User: The target is a carrier domain-containing protein from Pseudomonadota.

Target sequence: MQLNFENLRPQIAKALDIDPADLEPTTILSGNEKWDSFAVLSVVALVTEHTGKQLTLPDVAKLGAVSDLVGLVQKLKGN

Starting antibody Fv, with heavy (HC) and light (LC) chains each numbered sequentially: VH: EVQLVQSGAEVKKPGSSVKVSCKASGYTFTSHIMHWVRQAPGQGLEWIGYIRPKNGNTKYAQKFQGRVTLTSDKSTSTAYMELSSLRSEDTAVYYCARLGKKTLELDVWGQGTTVTVSS VL: DIQMTQSPSSLSASVGDRVTITCRASEHGDYYLSWYQQKPGKVPKLLIYNVDSLEEGVPSRFSGSGSGTDFTLTISSLQPEDVATYYCQHTLNLIFTFGQGTRLEIK

Predicted starting complex, target first:
Amino acid sequence: MQLNFENLRPQIAKALDIDPADLEPTTILSGNEKWDSFAVLSVVALVTEHTGKQLTLPDVAKLGAVSDLVGLVQKLKGN
Amino acid sequence: EVQLVQSGAEVKKPGSSVKVSCKASGYTFTSHIMHWVRQAPGQGLEWIGYIRPKNGNTKYAQKFQGRVTLTSDKSTSTAYMELSSLRSEDTAVYYCARLGKKTLELDVWGQGTTVTVSS
Amino acid sequence: DIQMTQSPSSLSASVGDRVTITCRASEHGDYYLSWYQQKPGKVPKLLIYNVDSLEEGVPSRFSGSGSGTDFTLTISSLQPEDVATYYCQHTLNLIFTFGQGTRLEIK
């Protein structure tokens, strides 16, 4: 599976508890009301699932928008 | 100041149920998962489960599946743990604890609620 | 569910000693591993998160290490106020598991 926004959309939307159709690359993570500790933990698990690598807590703190998350996943995958 | 304040001690008979409350203050209640952990006298910590206050989603430890129900009330910022079919081995201190967003660990604990199950 | 096994179950040590407590997970996985301290009569308190990160306000004599299935909490120079039970806790796939605890006393 290619690690791009569209392939990650369902998992990210589920973490935020929103309709996948409402998710955009610019959707805010940090600072969003829907960015609760479940969402953070689910994103960490998602990154490990796709990359085999444990997301660092500073990297989580830097996630401002969905595009930042997608970029981080691509970076950690080995590219 | 972030606080979790739990309901008072309970004495119950075997076969009955108990419902413990945990009122949160000093933070946005829906921003953090609430966990429940118990500790039998002289024993270690045992994870029971969590609730996501935002939408009511729960996860329970396998040992408690079928006997525990976690709920929450956003309007009062209160989480609840109900444990049914009580046995003497359920005698314990029951804690609520929230999951921190920066640490992803239980960073704030309630004071504990002692539940005693005896005939 | 994953099991966490701590060693030793209890120990006595002298003020100034280096103390090492270990925690072994029954499975390898992606995880967050932490250590909690519970002093007698008190609620548990987070000491270390993410294997080796010190919680704010925790003295620097505490440290954590490990990877895979084997993890260690170290107290570099034991102090009288460190009398407590120590728990490791592992999170795997949103399932939370505590070790059985290690009781630490001053002899």

All structures and outcomes here come from computation, not from experiment.

What does HC R52L do in the first round?

Reply: Computed binding goes down sharply. In CDR-H2, HC Arg52 forms a salt bridge with target Asp36, hydrogen-bonds to the backbone of target Ala15 and lies against target Phe38. Leucine offers neither the charge nor the side-chain hydrogen bond, which probably explains the loss, though the variant cannot be placed reliably on the target. The starting design remains the baseline.

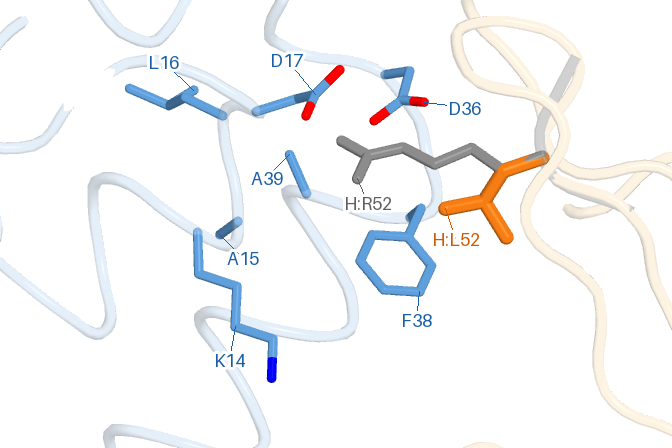
HC R52L is overlaid on the baseline pose near target Ala15, Asp36 and Phe38, with the old side chain gray, the new one orange and target residues blue. Here and below, any dashes link polar atoms that lie close in one sampled model; only those that persist from model to model count as bonds in the text.

User: What about HC I33W with LC D30H and Y32I?

Reply: Together they send computed binding far down, so the baseline stays. HC Ile33 in CDR-H1 rests on target Phe38, and its backbone hydrogen-bonds to target Ser37. In CDR-L1, LC Asp30 grazes target Ala45 and Thr48, while LC Tyr32 meets target Val44. Tryptophan may crowd its site, but the new contacts are uncertain and no single change can be blamed.

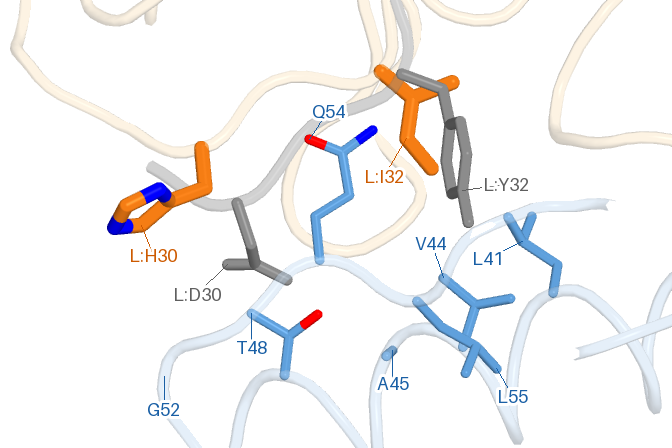
LC Y32I and D30H are overlaid on the baseline pose near target Val44, Ala45 and Thr48.

User: And HC I33N, Y50V and K101N together?

Reply: Computed binding again goes down steeply, and none is kept. HC Ile33 and Tyr50 both touch target Phe38, while HC Lys101 in CDR-H3 hydrogen-bonds to the backbone of target Trp35 and lies along Asp36 and Ser37. No dependable pose emerges. The replacements plausibly give the phenyl ring less nonpolar cover and fall short of that backbone.

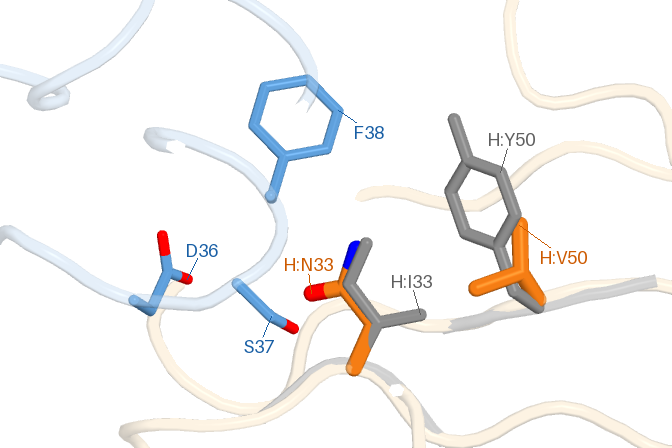
HC I33N and Y50V are superimposed on the baseline pose beside target Asp36, Ser37 and Phe38.

User: How does HC N55Y fare?

Reply: It takes computed binding a long way down and is dropped. HC Asn55 in CDR-H2 sits against target Asp17 and hydrogen-bonds to it. Tyrosine carries its polar group much farther out and may be unable to make that bond, although the model gives no trustworthy arrangement to check.

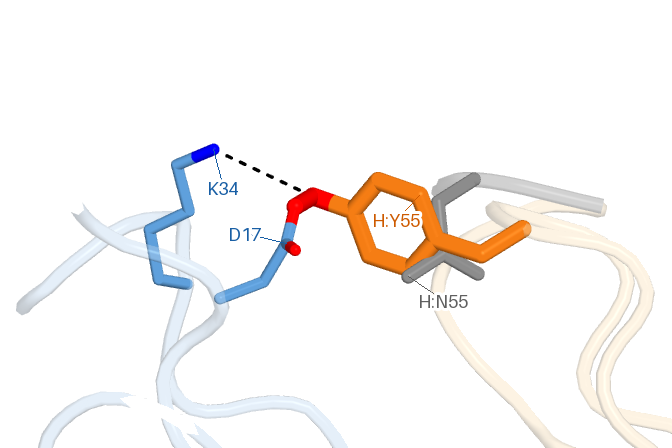
HC N55Y is shown with target Asp17 and Lys34.

User: What happens with HC R52N?

Reply: Computed binding goes down heavily, leaving the baseline as it is. The variant's placement is unresolved. Asparagine is polar but short and neutral, so polarity alone apparently cannot replace arginine's salt bridge to target Asp36 and its reach to Ala15 and Phe38.

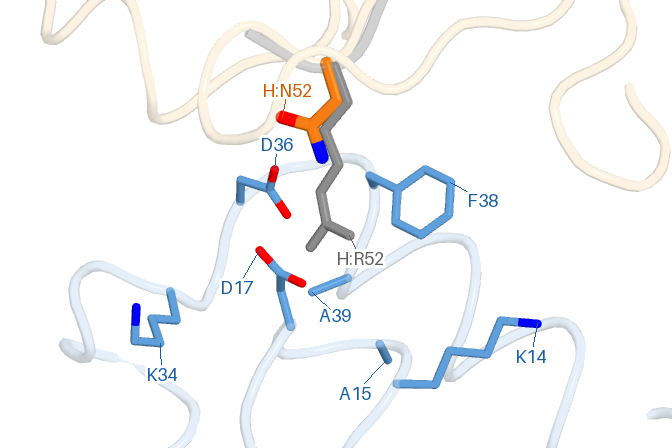
HC R52N is laid onto the baseline pose near target Ala15, Asp36 and Phe38.

User: What does LC Y49M do?

Reply: Computed binding goes up, and this becomes the baseline. The framework residue LC Tyr49 leans on target Leu57, whereas methionine only brushes it. HC Leu104 also loses its contact with target Leu41. These thinner contacts do not explain the gain.

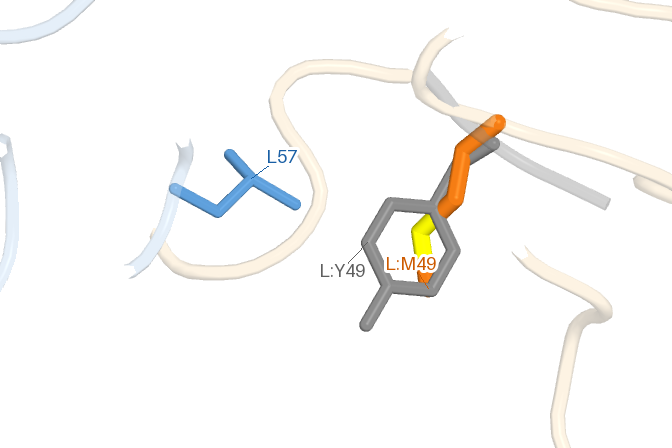
LC Y49M is shown beside target Leu57.

User: How about HC R52H on that baseline?

Reply: Computed binding goes far down, so arginine stays. Histidine is shorter and mostly uncharged at neutral pH, and probably cannot pair with target Asp36 while reaching the backbone of target Ala15. Its own contacts cannot be predicted with confidence.

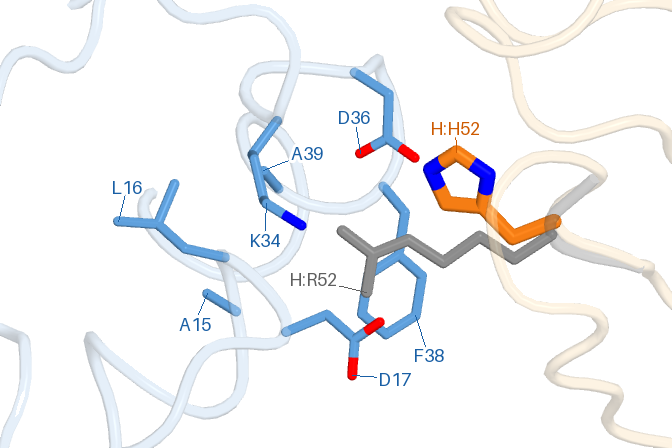
HC R52H is overlaid on the baseline pose near target Ala15, Asp36 and Phe38.

User: The next round combines HC H32E, Y50H and L104S. What follows?

Reply: This set drives computed binding down sharply and is discarded. In the baseline, HC His32 skims target Asp36 and Ser37, HC Tyr50 meets target Phe38, and HC Leu104 in CDR-H3 covers target Val40 and Leu57. Glutamate could repel the aspartate, and the other changes could weaken nonpolar packing. The variant has no reliable pose, and these effects cannot be separated.

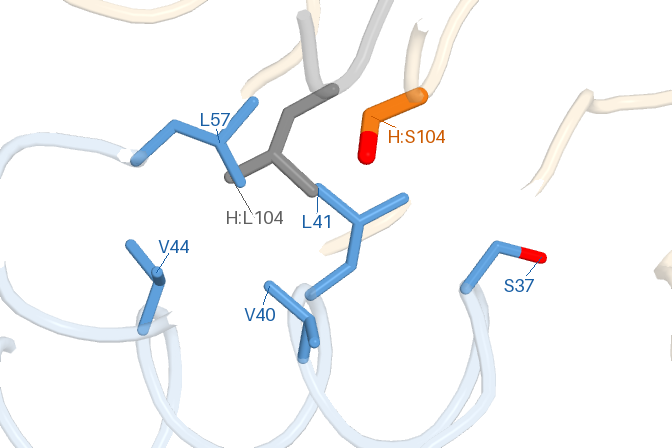
HC L104S is shown with target Val40, Leu41, Val44 and Leu57.

User: And HC I33K alone?

Reply: Down goes computed binding, by a wide margin, and isoleucine is retained. HC Ile33 fits against target Ser37 and Phe38, with its backbone bonded to the serine. The model cannot settle the lysine variant on the target, but burying a charge in place of a compact hydrophobic group is likely to be costly.

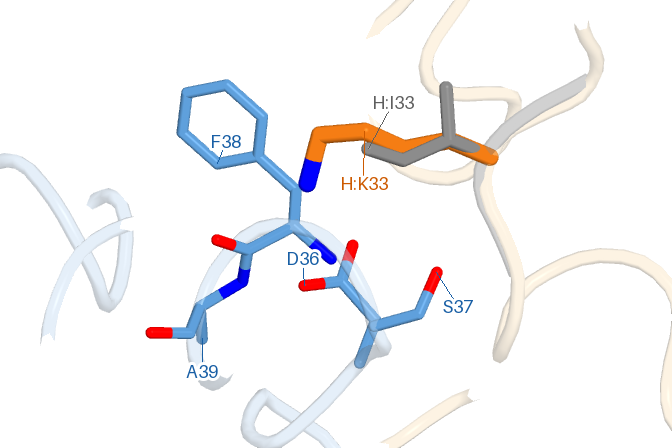
HC I33K is superimposed on the baseline pose beside target Ser37 and Phe38.

User: What comes of LC T91I?

Reply: It moves computed binding up and joins LC Y49M in the baseline. LC Thr91 in CDR-L3 has no lasting contact with the target, but isoleucine reaches target Leu41. HC Leu104 also regains that leucine, and LC Tyr32 now touches target Leu55. The larger, nonpolar side chain seems to fill out a hydrophobic cluster around the target helix.

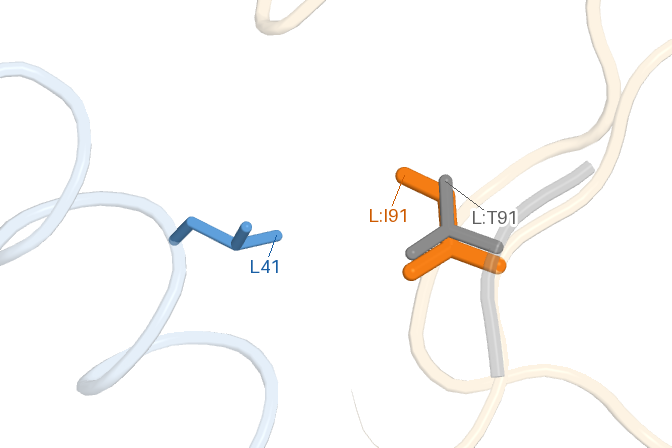
LC T91I is shown beside target Leu41.

User: What about HC L99I?

Reply: Computed binding goes down steeply, so the change is not kept. HC Leu99 in CDR-H3 presses on target Ser37 and Leu41 and hydrogen-bonds to the serine through its backbone. Isoleucine hardly reaches either, and the bond disappears.

Nearby, HC Lys101 loses its bond to target Trp35, HC Lys54 leaves target Lys34, and HC Leu104 trades target Val44 for Ser37, while LC Asn50 gains contact with target Leu57. Branching closer to the backbone may shift how the loop sits.

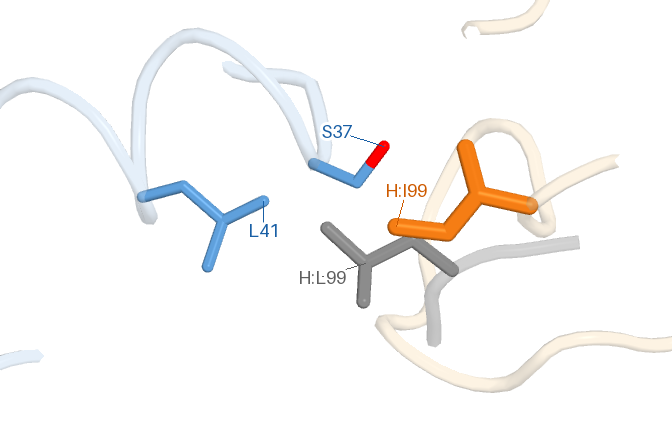
HC L99I is shown with target Ser37 and Leu41.

User: How do HC H32S, HC K54R and LC M49Y do together?

Reply: With these, computed binding goes up, and all three enter the baseline. HC Lys54 in CDR-H2 lies against target Lys34 and Asp36, whereas arginine lies against Lys34 and Asp17. It forms a salt bridge with Asp17, despite the like charge of Lys34 close by. HC Ser32, like the histidine, only skims target Asp36 and Ser37. The restored LC Tyr49 meets target Leu57, which methionine no longer touches steadily, while HC Leu104 loses target Leu41 and Val44. The salt bridge is a plausible contributor, but this round does not isolate it.

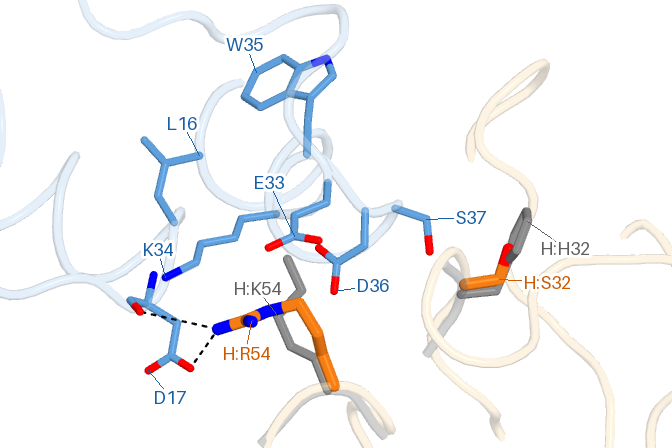
HC K54R and H32S are shown with target Asp17, Lys34, Asp36 and Ser37.

User: What is the effect of LC Y31F?

Reply: Computed binding goes down, and tyrosine stays. LC Tyr31 in CDR-L1 touches target Val44 and Leu57, and its backbone hydrogen-bonds to target Gln54. Phenylalanine keeps only Val44. LC Tyr32 gains hydrogen bonds to the backbone of target Leu55 and Thr56, evidently without compensating. Since the lost bond comes from the backbone, the hydroxyl may help indirectly by positioning the loop.

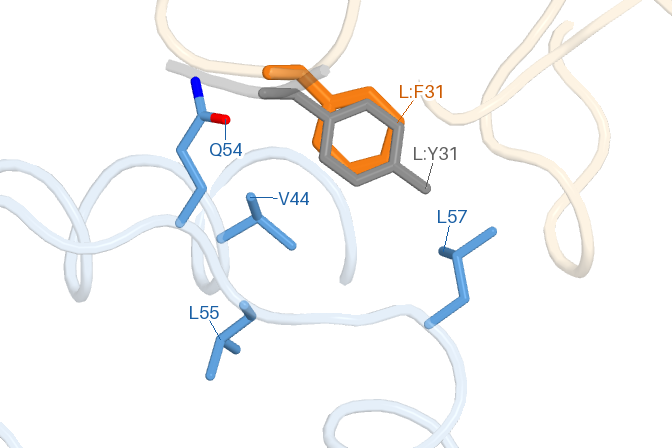
LC Y31F is shown with target Val44, Gln54, Leu55 and Leu57.

User: And HC L99Y with LC Y49E and I91Q?

Reply: The combination pulls computed binding far down, and the baseline holds. HC Tyr99 preserves leucine's backbone bond to target Ser37 and packs against Ser37 and Leu41. However, LC Glu49 and Gln91 only graze target Leu57 and Leu41, respectively, where their predecessors pack. LC Asn50 gains a hydrogen bond to target Gln54, but LC His28 and Gly29 lose contacts there, and HC Asn55 stops resting on target Asp17. Polar groups facing leucines may be the problem, though the bulky tyrosine could also contribute.

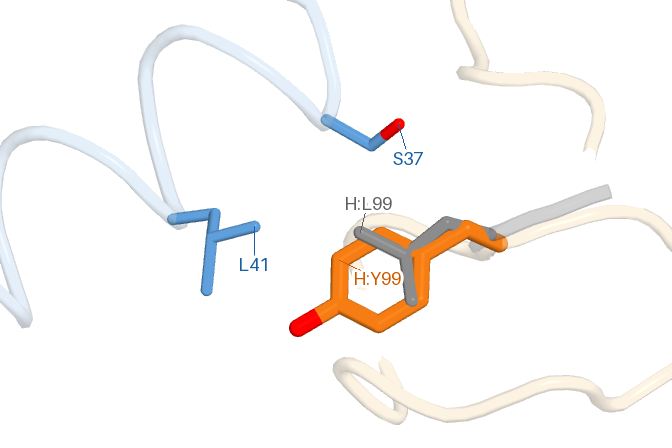
HC L99Y is shown with target Ser37 and Leu41.

User: What does HC R52N do on the current baseline?

Reply: As before, computed binding goes down sharply, and the change is dropped. No credible pose replaces the one in which HC Arg52 engages target Ala15, Asp36 and Phe38. The neighbouring HC Arg54 apparently cannot stand in for it.

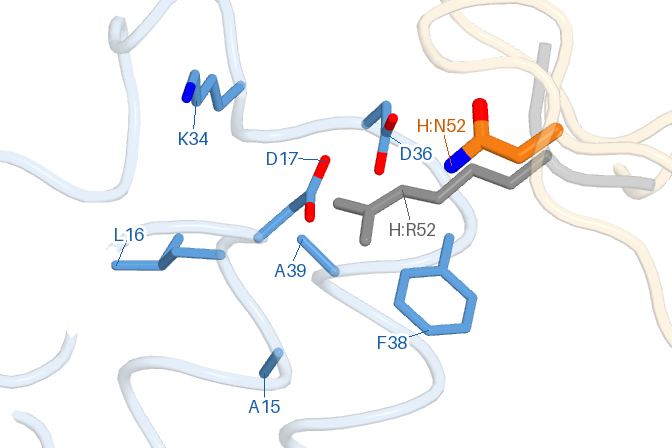
HC R52N is shown with target Ala15, Asp17, Asp36 and Phe38.

User: What about HC S32T, HC N55Y and LC H28Y?

Reply: Computed binding goes down a great deal, so none carries forward. HC Thr32 sits more closely on target Ser37 than serine does. HC Tyr55 still touches target Asp17 but lacks asparagine's hydrogen bond. LC Tyr28 gives up histidine's bond to the backbone of target Gly52 and its contact with Gln54. Also lost are the contacts of HC Arg54 with target Lys34, LC Gly29 with target Gln54, and LC Asp30 with target Ala45. The result fits that of HC N55Y alone, though the other changes may add to it.

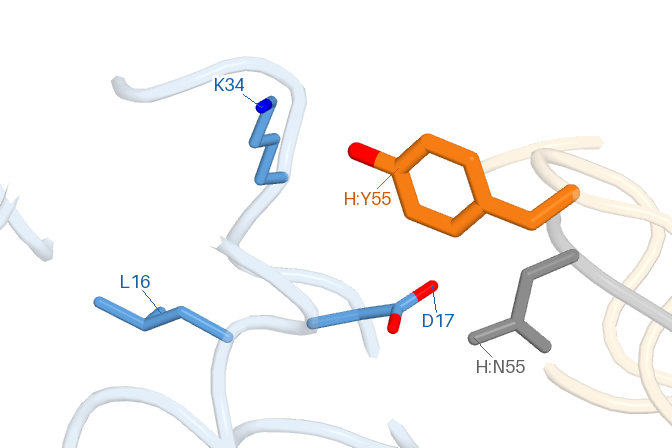
HC N55Y is shown with target Leu16, Asp17 and Lys34.

User: Which design comes out best, and what does this target want from a binder?

Reply: The best carries HC H32S, HC K54R and LC T91I, and its computed binding is far up from the start: VH: EVQLVQSGAEVKKPGSSVKVSCKASGYTFTSSIMHWVRQAPGQGLEWIGYIRPRNGNTKYAQKFQGRVTLTSDKSTSTAYMELSSLRSEDTAVYYCARLGKKTLELDVWGQGTTVTVSS VL: DIQMTQSPSSLSASVGDRVTITCRASEHGDYYLSWYQQKPGKVPKLLIYNVDSLEEGVPSRFSGSGSGTDFTLTISSLQPEDVATYYCQHILNLIFTFGQGTRLEIK

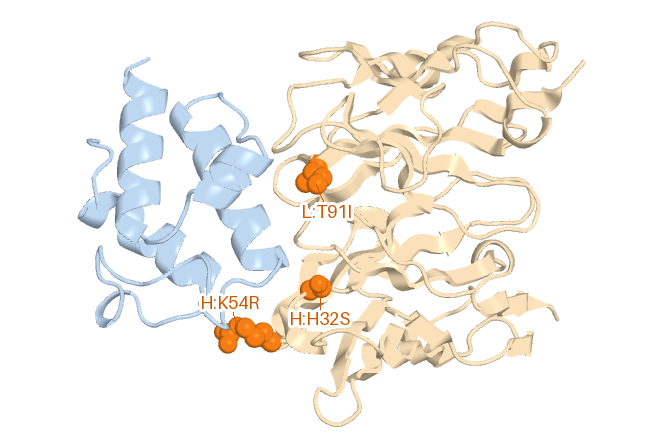
The whole final complex shows the target in pale blue and the binder in pale orange, with side chains that differ from the start as orange spheres.

The predictions favor positive charge and hydrogen-bond donors facing the target's acidic loop residues. The clearest case is HC Arg52 at target Asp36, where leucine, asparagine and histidine all bring computed binding far down. Target Asp17 is served by the small, polar HC Asn55 and by HC Arg54, although the latter's benefit appears only in combination.

Along the target's helices, they favor well-fitted hydrophobic side chains. HC Ile33, HC Tyr50 and LC Leu94 surround target Phe38, HC Leu99 and LC Ile91, Leu94 and Phe96 surround target Leu41, and HC Leu104 covers target Val40 and Leu57. Single changes support isoleucine at HC 33 and LC 91 and leucine at HC 99, while the evidence at LC 49 is mixed.

They also favor keeping the loop shapes that let HC Ser31, Ile33 and Leu99 bond through their backbones to target Ser37, HC Lys101 reach target Trp35, and CDR-L1, with LC Tyr31, lie along target Gln54. The things to avoid are losing HC Arg52, putting lysine at HC 33 or tyrosine at HC 55, and assuming that close substitutes such as HC L99I or LC Y31F are harmless.